# Minibinder mutants against flagellar protein FliT

Target, FliT from Erwiniaceae: MAIEPHLLMTYQKLLSLSQTMLHLASAGSWDALIETEVDYIGAVERLSQSTQASPISSQALTQLRPVLRNILDNEAQVRVLLQERMNELAGLVTQSNKQKSLNSTYTSMRGNILYPQD

Starting binder: DRAERRRRIMRRIVRRARRIVRRLRRRGLGDPRIRRRLIEELARVSRENAGEFLDVARDVAETLREAEIRILQIFVANGDTDPEILAALARALQ

Backbone model:
């Protein structure tokens, strides 16, 4: 039996948002990532509320598990990229790696900031 | 509101950096002296705002972890016993 269209659409929305977050993090578009993350968190909250009202069948869980795995893989990659950025920023805060910080800053800024899209 | 604060901080930092890039690009990024000044000015912006940006990045990573926990808990609460799902939830809760 097919899963409910509403439930499938909700998980597809989460997947789309997680893919967007990964693309933005990869491009160094941190301001856009933060905006998208707000949407992602809101969609997770709505999913949580809706599944309290309408539990997910065992059959639907089986069908949705691959989609969930992809969503979580994208989230994990975003967190890795965030950790790398945090490591760079921590170096800047200590000022003990001034030469390293300048190279890191240039690389981070080359994407969206150095070559602004507008 | 924490989300609004994060957005405000990031917009301010990005706008300041974009103004520097725009100004120096008008003077010609082909000139090695202009490129050096660009790197120096962007490094200054990063250093001046690194603490706040670090705080924002940590908060975003935390909220993503919390979202992961919620999504996994939905599956478990609905009776999912898949070993990968259970292991992922256990790791996320640590």
């Amino acid at each position: 039996m097919a899963i409910e269209p509403h439930l499938l659409m909700t998980y597809q929305k989460l997947l789309s948002l997680s893919q967007t977050m990964l693309h933005l993090a990869s491009a160094g578009s941190w301001d856009a990532l933060i905006e998208t993350e707000v949407d992602y968190i809101g969609a997770v909250e709505r999913l949580s509320q809706s599944t309290q009202a309408s539990p997910i069948s065992s059959q639907a869980l089986t069908q949705l598990r691959p989609v969930l795995r992809n969503i979580l893989d994208n989230e994990a990659q975003v967190r890795v990229l965030l950790q790398e950025r945090m490591n760079e920023l921590a170096g800047l805060v200590t000022q003990s790696n001034k030469q390293k910080s300048l190279n890191s800053t240039y690389t981070s800024m080359r994407g969206n900031i150095l070559y602004p899209q507008d | 509101d924490r989300a609004e604060r994060r957005r405000r901080i990031m917009r301010r930092i990005v706008r300041r950096a974009r103004r520097i890039v725009r100004r120096l690009r008008r003077r010609g990024l082909g000139d090695p002296r202009i490129r050096r000044r660009l790197i120096e000015e962007l490094a200054r912006v990063s250093r001046e705002n690194a603490g706040e940006f670090l705080d924002v990045a940590r908060d975003v990573a935390e909220t993503l972890r919390e979202a992961e926990i919620r999504i996994l808990q939905i599956f478990v609460a609905n009776g999912d016993t898949d070993p990968e799902i259970l292991a992922a939830l256990a790791r996320a809760l640590q």

All structures and binding effects here are computed predictions, not measurements.

## Helix 2 and its neighbours

A57L enlarges binder Ala57, which rests on target Met86. This mutant is predicted to bind more avidly than the starting design, and it becomes the parent. Leu57 keeps Met86 and reaches target Leu82 and Arg85, probably filling spare room.

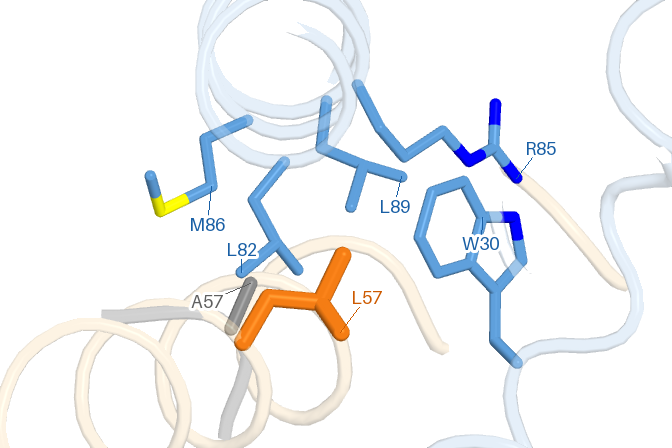
A57L near target Leu82, Arg85 and Met86, with the old side chain gray, the new one orange and target residues blue. Throughout, dashed lines are the polar contacts of just the one model drawn; the text counts only contacts that most of the models share.

L57Q/A61Y/F75V/N78Q changes that leucine, Ala61 (grazing target Leu82 and Met86), Phe75 (against target Tyr11, Leu61, Leu64, Arg65 and Leu68) and Asn78 (hydrogen-bonded to target Ile56's backbone). The binder is expected to bind about as tightly, so the parent stays. Tyr61 adds target Arg79 while Val75 keeps only Leu61 and Leu68; gains and losses may cancel.

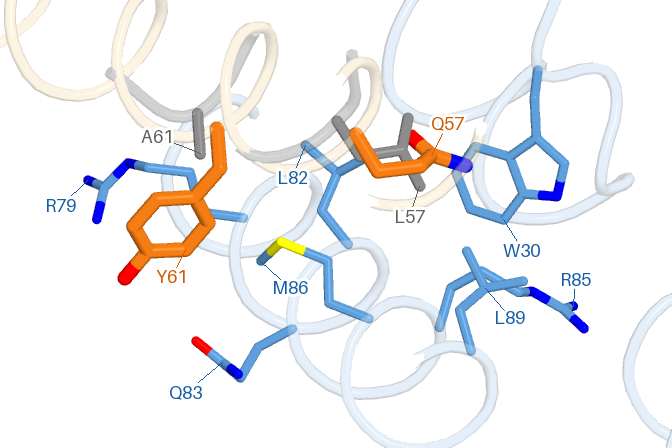
L57Q/A61Y near target Trp30, Arg79, Leu82 and Met86.

A61I alters only the loosely engaged Ala61. Predicted affinity is about the same, and the mutation is dropped. Ile61 settles on target Leu82 as binder Leu57 leaves it, apparently an even trade.

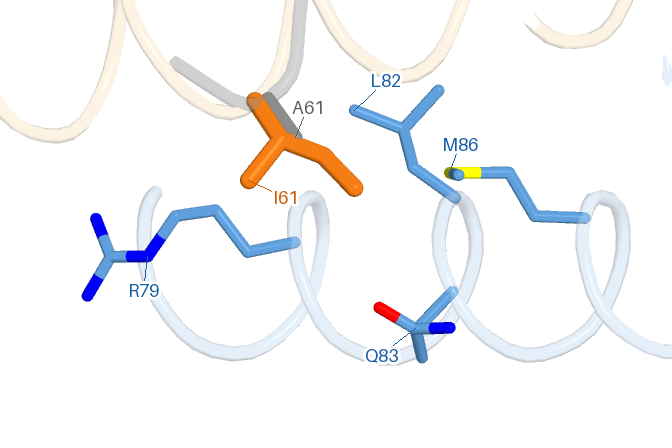
A61I near target Leu82 and Met86.

A43H/F53L/R70L/F75M replaces Ala43 (on target Thr105), Phe53 (on target Trp30, Arg85 and Leu89), Arg70 (salt-bridged to target Glu45) and Phe75. The mutant is modelled as roughly equivalent to the parent, which stays. The salt bridge goes, but Leu53 retains target Leu89 and Met75 retains Tyr11, Leu61 and Leu68, suggesting neither aromatic ring is essential.

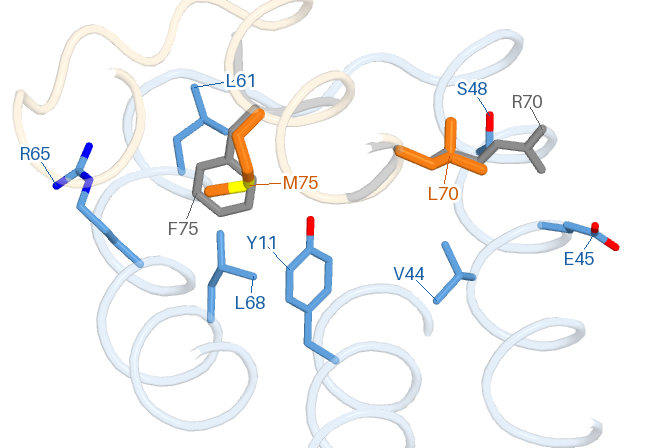
F75M/R70L near target Tyr11, Val44, Ser48 and Leu68.

A50I/L54V changes Ala50, on target Leu92, and Leu54, on target Met86, Leu89 and Ala90. With both, the complex is predicted to be about as stable as before, and neither is kept. Ile50 shifts to target Leu89 and Val93 while the shorter Val54 loses Ala90, so nonpolar contact seems merely redistributed.

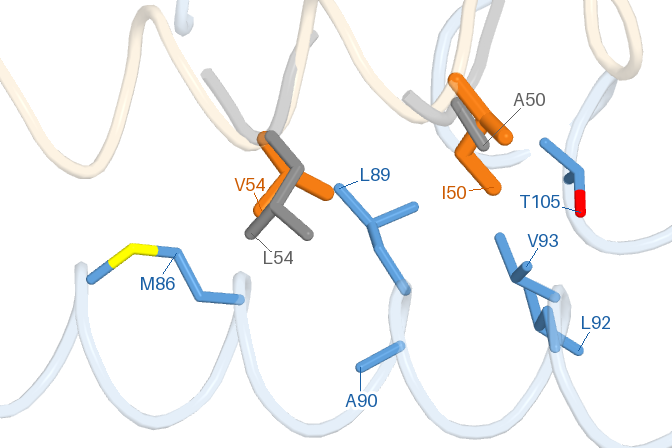
A50I/L54V near target Met86, Leu89 and Val93.

R65T replaces binder Arg65, which only brushes target Arg79. The mutant is predicted to bind far less avidly than the parent and is dropped. It cannot be placed reliably on the target, and the arginine's faint contact does not explain so large a loss.

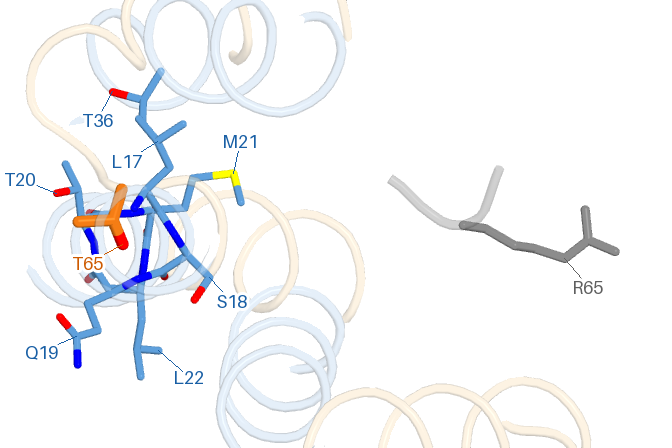
R65T laid onto the earlier design's pose, with target Ser18, Met21 and Leu22.

A17I/S46W enlarges Ala17 in helix 1, on target Ile113, and Ser46, on target Met109. Binding is expected to be about as tight, leaving the parent in place. Trp46 reaches target Leu89, Leu92 and Ile113, perhaps offset by Ile17 finding no steady partner and binder Ala50 leaving Leu92.

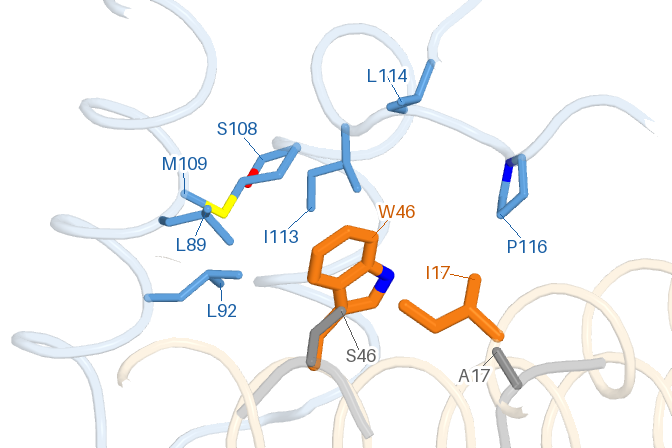
S46W/A17I near target Leu89, Leu92, Met109 and Ile113.

## The patches around target Tyr11 and Leu89

F53L/L54R/F75Q/N78S changes Phe53 and Leu54, which share target Leu89, and Phe75 and Asn78, which share target Leu61. Predicted affinity is higher, and this becomes the parent. Gln75 hydrogen-bonds to target Tyr11 and still touches Leu68. Arg54 keeps the leucine's partners, Leu53 keeps only Leu89, and Ser78 loses the backbone bond to target Ile56. Pairing an amide with the tyrosine hydroxyl may help, but no single mutation can be credited.

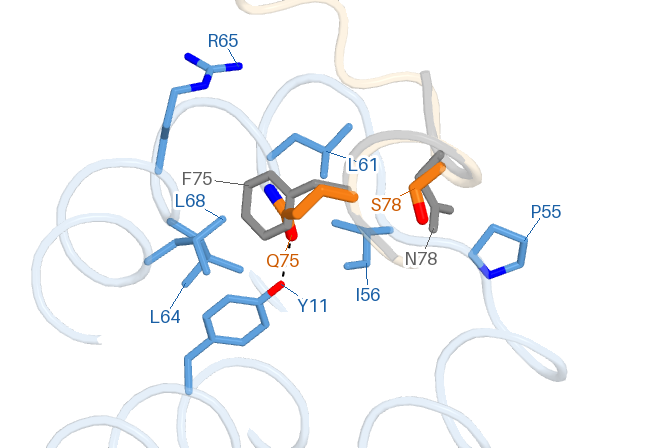
F75Q/N78S near target Tyr11, Ile56, Leu61 and Leu68.

V14K/S46Y/R58Y/I74V replaces Val14 (on target Asp31), Ser46 (now skimming target Leu92 and Met109), Arg58 (on target Met86) and Ile74 (on target Leu47, Ser48 and Thr51). The mutant is computed to be a comparable binder and is not kept. Lys14 forms a salt bridge with Asp31 and Tyr46 spreads over the target's nonpolar surface; the contacts do not explain why this brings no gain.

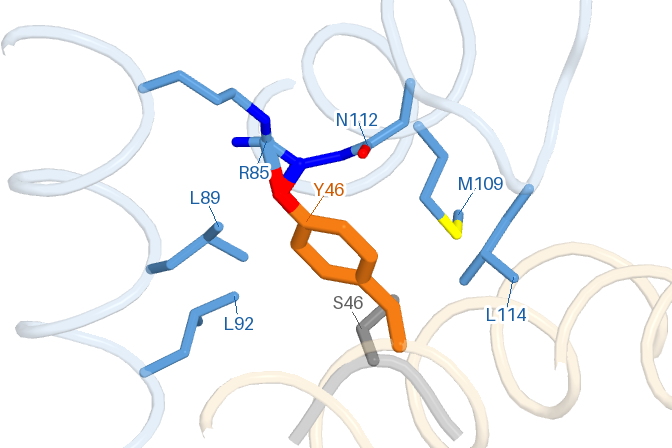
S46Y near target Leu89, Leu92, Met109 and Leu114.

## The centre of the interface

R54I/R65T/Q75Y/S78F alters binder Arg54 (on target Met86, Leu89 and Ala90), Arg65 (near target Arg79), Gln75 (bonded to target Tyr11) and Ser78 (on target Ile56 and Leu61). The complex is predicted to be far less stable, so the parent stays. No dependable binding arrangement emerges. R65T did the same alone and could account for the result.

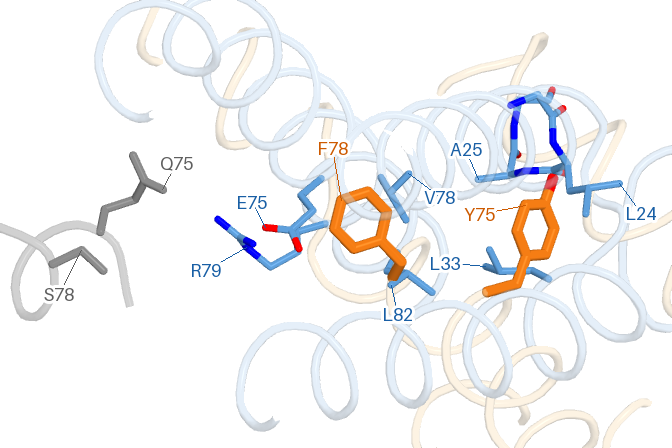
S78F/Q75Y laid onto the earlier design's pose, with target Leu24, Val78 and Arg79.

L64T puts a small polar residue in place of Leu64, which lies among target Met21, Tyr40, Glu75, Val78 and Arg79. The mutant is predicted to bind about as well as the parent, which stays. Thr64 loses most of that packing but adds a hydrogen bond to target Glu37, which may compensate.

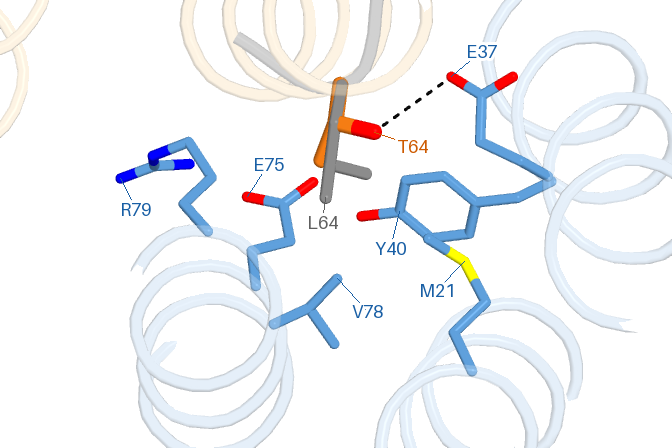
L64T near target Met21, Glu37, Tyr40 and Glu75.

A67G removes the methyl group that binder Ala67 sets against target Tyr40. Binding is expected to be about as tight, and alanine is retained. Gly67 only grazes target Ile41, Val44 and Glu75, so the methyl probably contributes little.

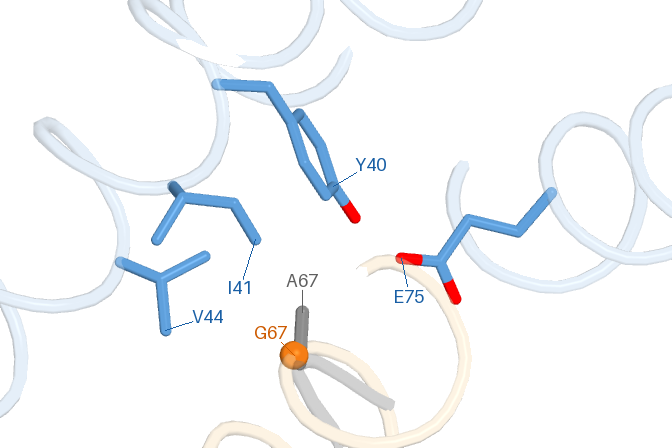
A67G near target Tyr40, Ile41 and Val44.

R54I/L57A changes Arg54, on target Met86, Leu89 and Ala90, and Leu57, now on target Trp30, Leu82, Arg85 and Met86. Predicted affinity is higher, making this the parent. Ile54 keeps the same partners, while Ala57 touches only Met86. Isoleucine plausibly suits this nonpolar patch better than a charged residue, though the two effects cannot be separated. The earlier advantage of Leu57 may depend on its neighbours.

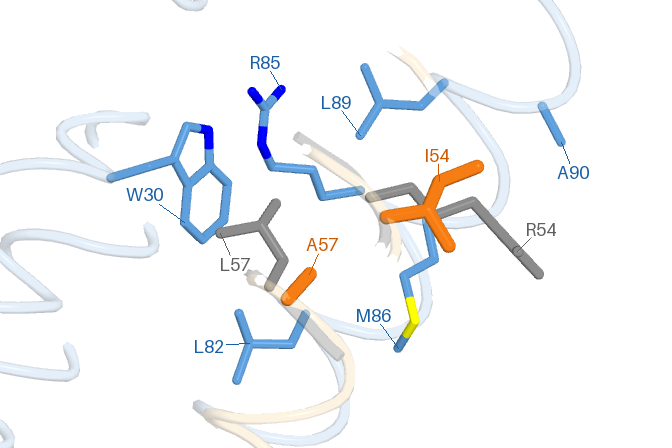
R54I/L57A near target Met86, Leu89 and Ala90.

## The start of helix 2 and the flanking helices

E40I replaces binder Glu40, which hardly reaches target Leu102. The mutant is modelled as roughly equivalent to the parent and is not kept. Ile40 has no lasting contact, so this position probably lies outside the interface.

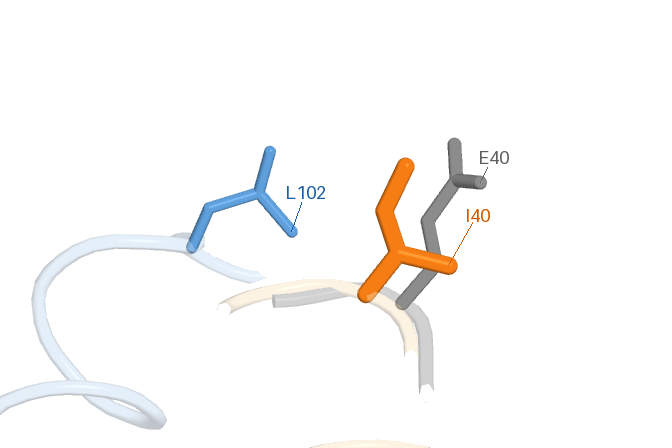
E40I near target Leu102.

R35K/L42V/R58M/I85H changes Arg35 (no steady contact), Leu42 (on target Met109), Arg58 (now brushing target Met86) and Ile85 in helix 3 (on target Arg65). The complex is predicted to be less stable, and the parent stays. Val42, Met58 and His85 keep those partners, but binder Arg25 loses its hydrogen bond to the backbone of target Leu114. That may contribute, though the responsible mutation is unclear.

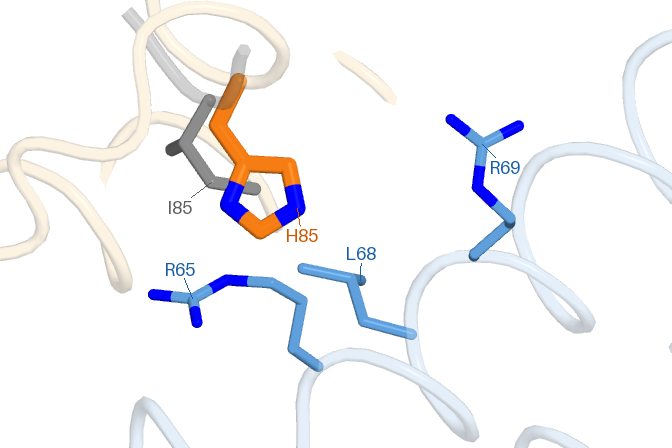
I85H near target Arg65, Leu68 and Arg69.

L42Q alone makes the side chain facing target Met109 polar. The mutant is predicted to bind less avidly and is dropped. Gln42 adds target Asn112 and Leu114, but the binder's Arg25 bond disappears again and its Ile39 leaves target Leu102. As valine also accompanied a loss, both the length and the hydrophobicity of leucine may help seat the target's C-terminal stretch.

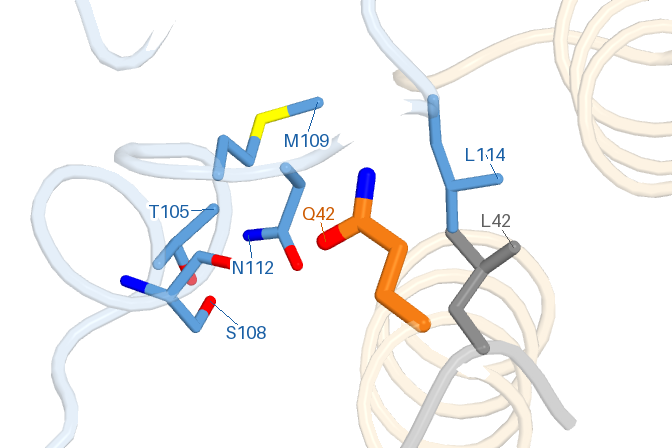
L42Q near target Met109, Asn112 and Leu114.

A57P/R65I replaces binder Ala57, on target Met86, and binder Arg65, at the edge of target Arg79. The binder is expected to bind far less tightly, so neither is kept. Both new residues touch the target, but Met10 in helix 1 loses target Trp30, Asp31 and Ile34. Proline may distort helix 2, and isoleucine, β-branched like the earlier threonine, may suit position 65 poorly.

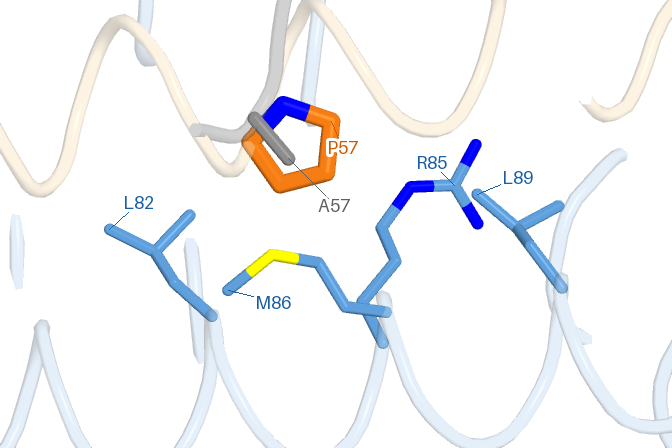
A57P near target Leu82, Arg85 and Met86.

R7H/R70L removes Arg7, salt-bridged to target Glu35, and Arg70, now hydrogen-bonded to target Ser48. Predicted affinity is lower, and the parent stays. His7 touches target Ile34 and Leu70 lies on Val44 and Ser48, with both polar links gone. R70L appeared earlier in a neutral combination, so the lost charge at position 7 is the likelier, though unproven, cause.

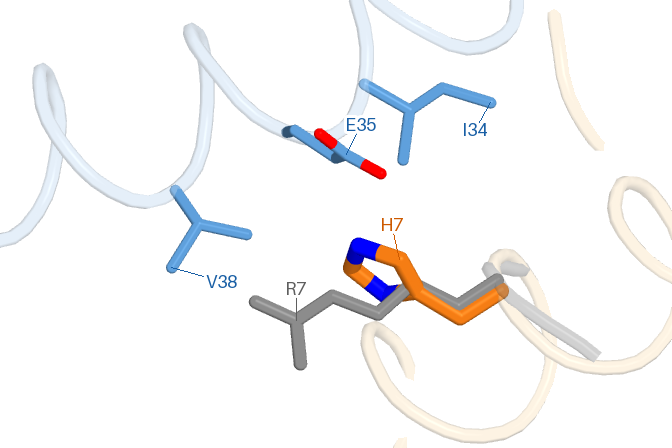
R7H near target Ile34, Glu35 and Val38.

I54R/E68A/I74L/I85V changes Ile54 (on the target's Leu89 patch), Glu68 (salt-bridged to target Arg79, but close to Glu75), Ile74 (on target Leu47, Ser48 and Thr51) and Ile85 (on target Arg65). The mutant is predicted to be a weaker binder and is dropped. Ala68 loses the salt bridge, Leu74 loses Thr51, and binder Val21 and Arg25 release target Leu114. Any of these, or the charge restored at position 54, could contribute.

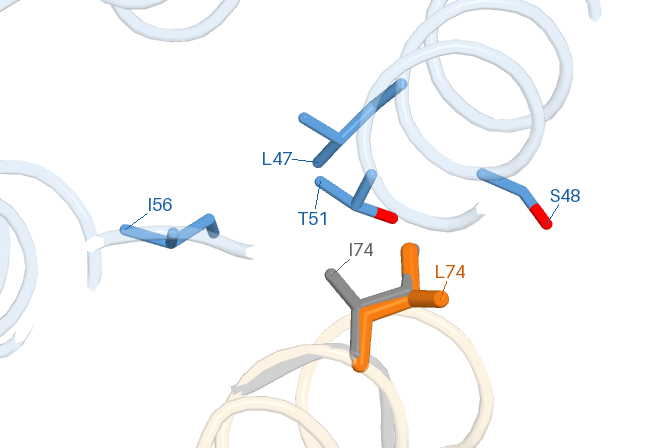
I74L near target Leu47, Ser48 and Thr51.

## The whole interface

The best design is the parent produced by R54I/L57A. It differs from the start by F53L/L54I/F75Q/N78S and is predicted to bind far better, with a confidently modelled interface.

Final binder: DRAERRRRIMRRIVRRARRIVRRLRRRGLGDPRIRRRLIEELARVSRENAGELIDVARDVAETLREAEIRILQIQVASGDTDPEILAALARALQ

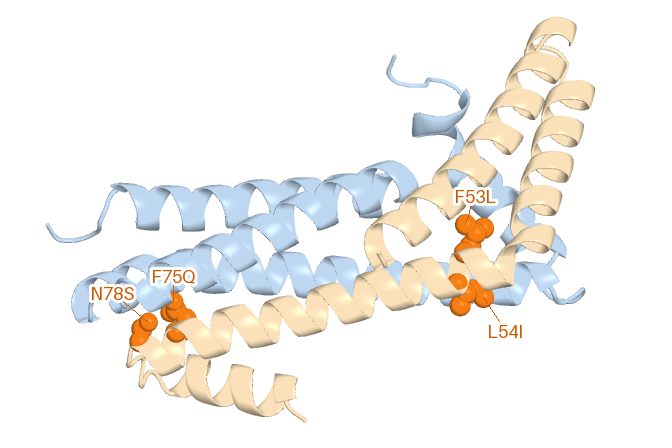
The final complex, with the target pale blue, the binder pale orange and side chains that differ from the start as orange spheres.

The predictions favor a binder whose helix 2 offers aliphatic side chains to FliT's nonpolar patches: Leu42 on target Met109, and Leu53 and Ile54 around target Leu89. At the helix's far end they accommodate polar residues, with Gln75 bonding to target Tyr11 and Ser78 beside target Ile56, although these arrived as part of a group. They also appear to favor keeping the binder's flanking polar links: Arg7 to target Glu35, Glu68 to target Arg79, and Arg25 to the backbone of target Leu114.

Binder position 57 accepts alanine or leucine, positions 64 and 67 tolerate smaller residues, and mutants with extra bulk at 46, 50 or 61 show no predicted gain. The predictions argue against a polar or shorter residue at 42, proline within helix 2, and replacing binder Arg65 with threonine or isoleucine, however little that arginine touches the target.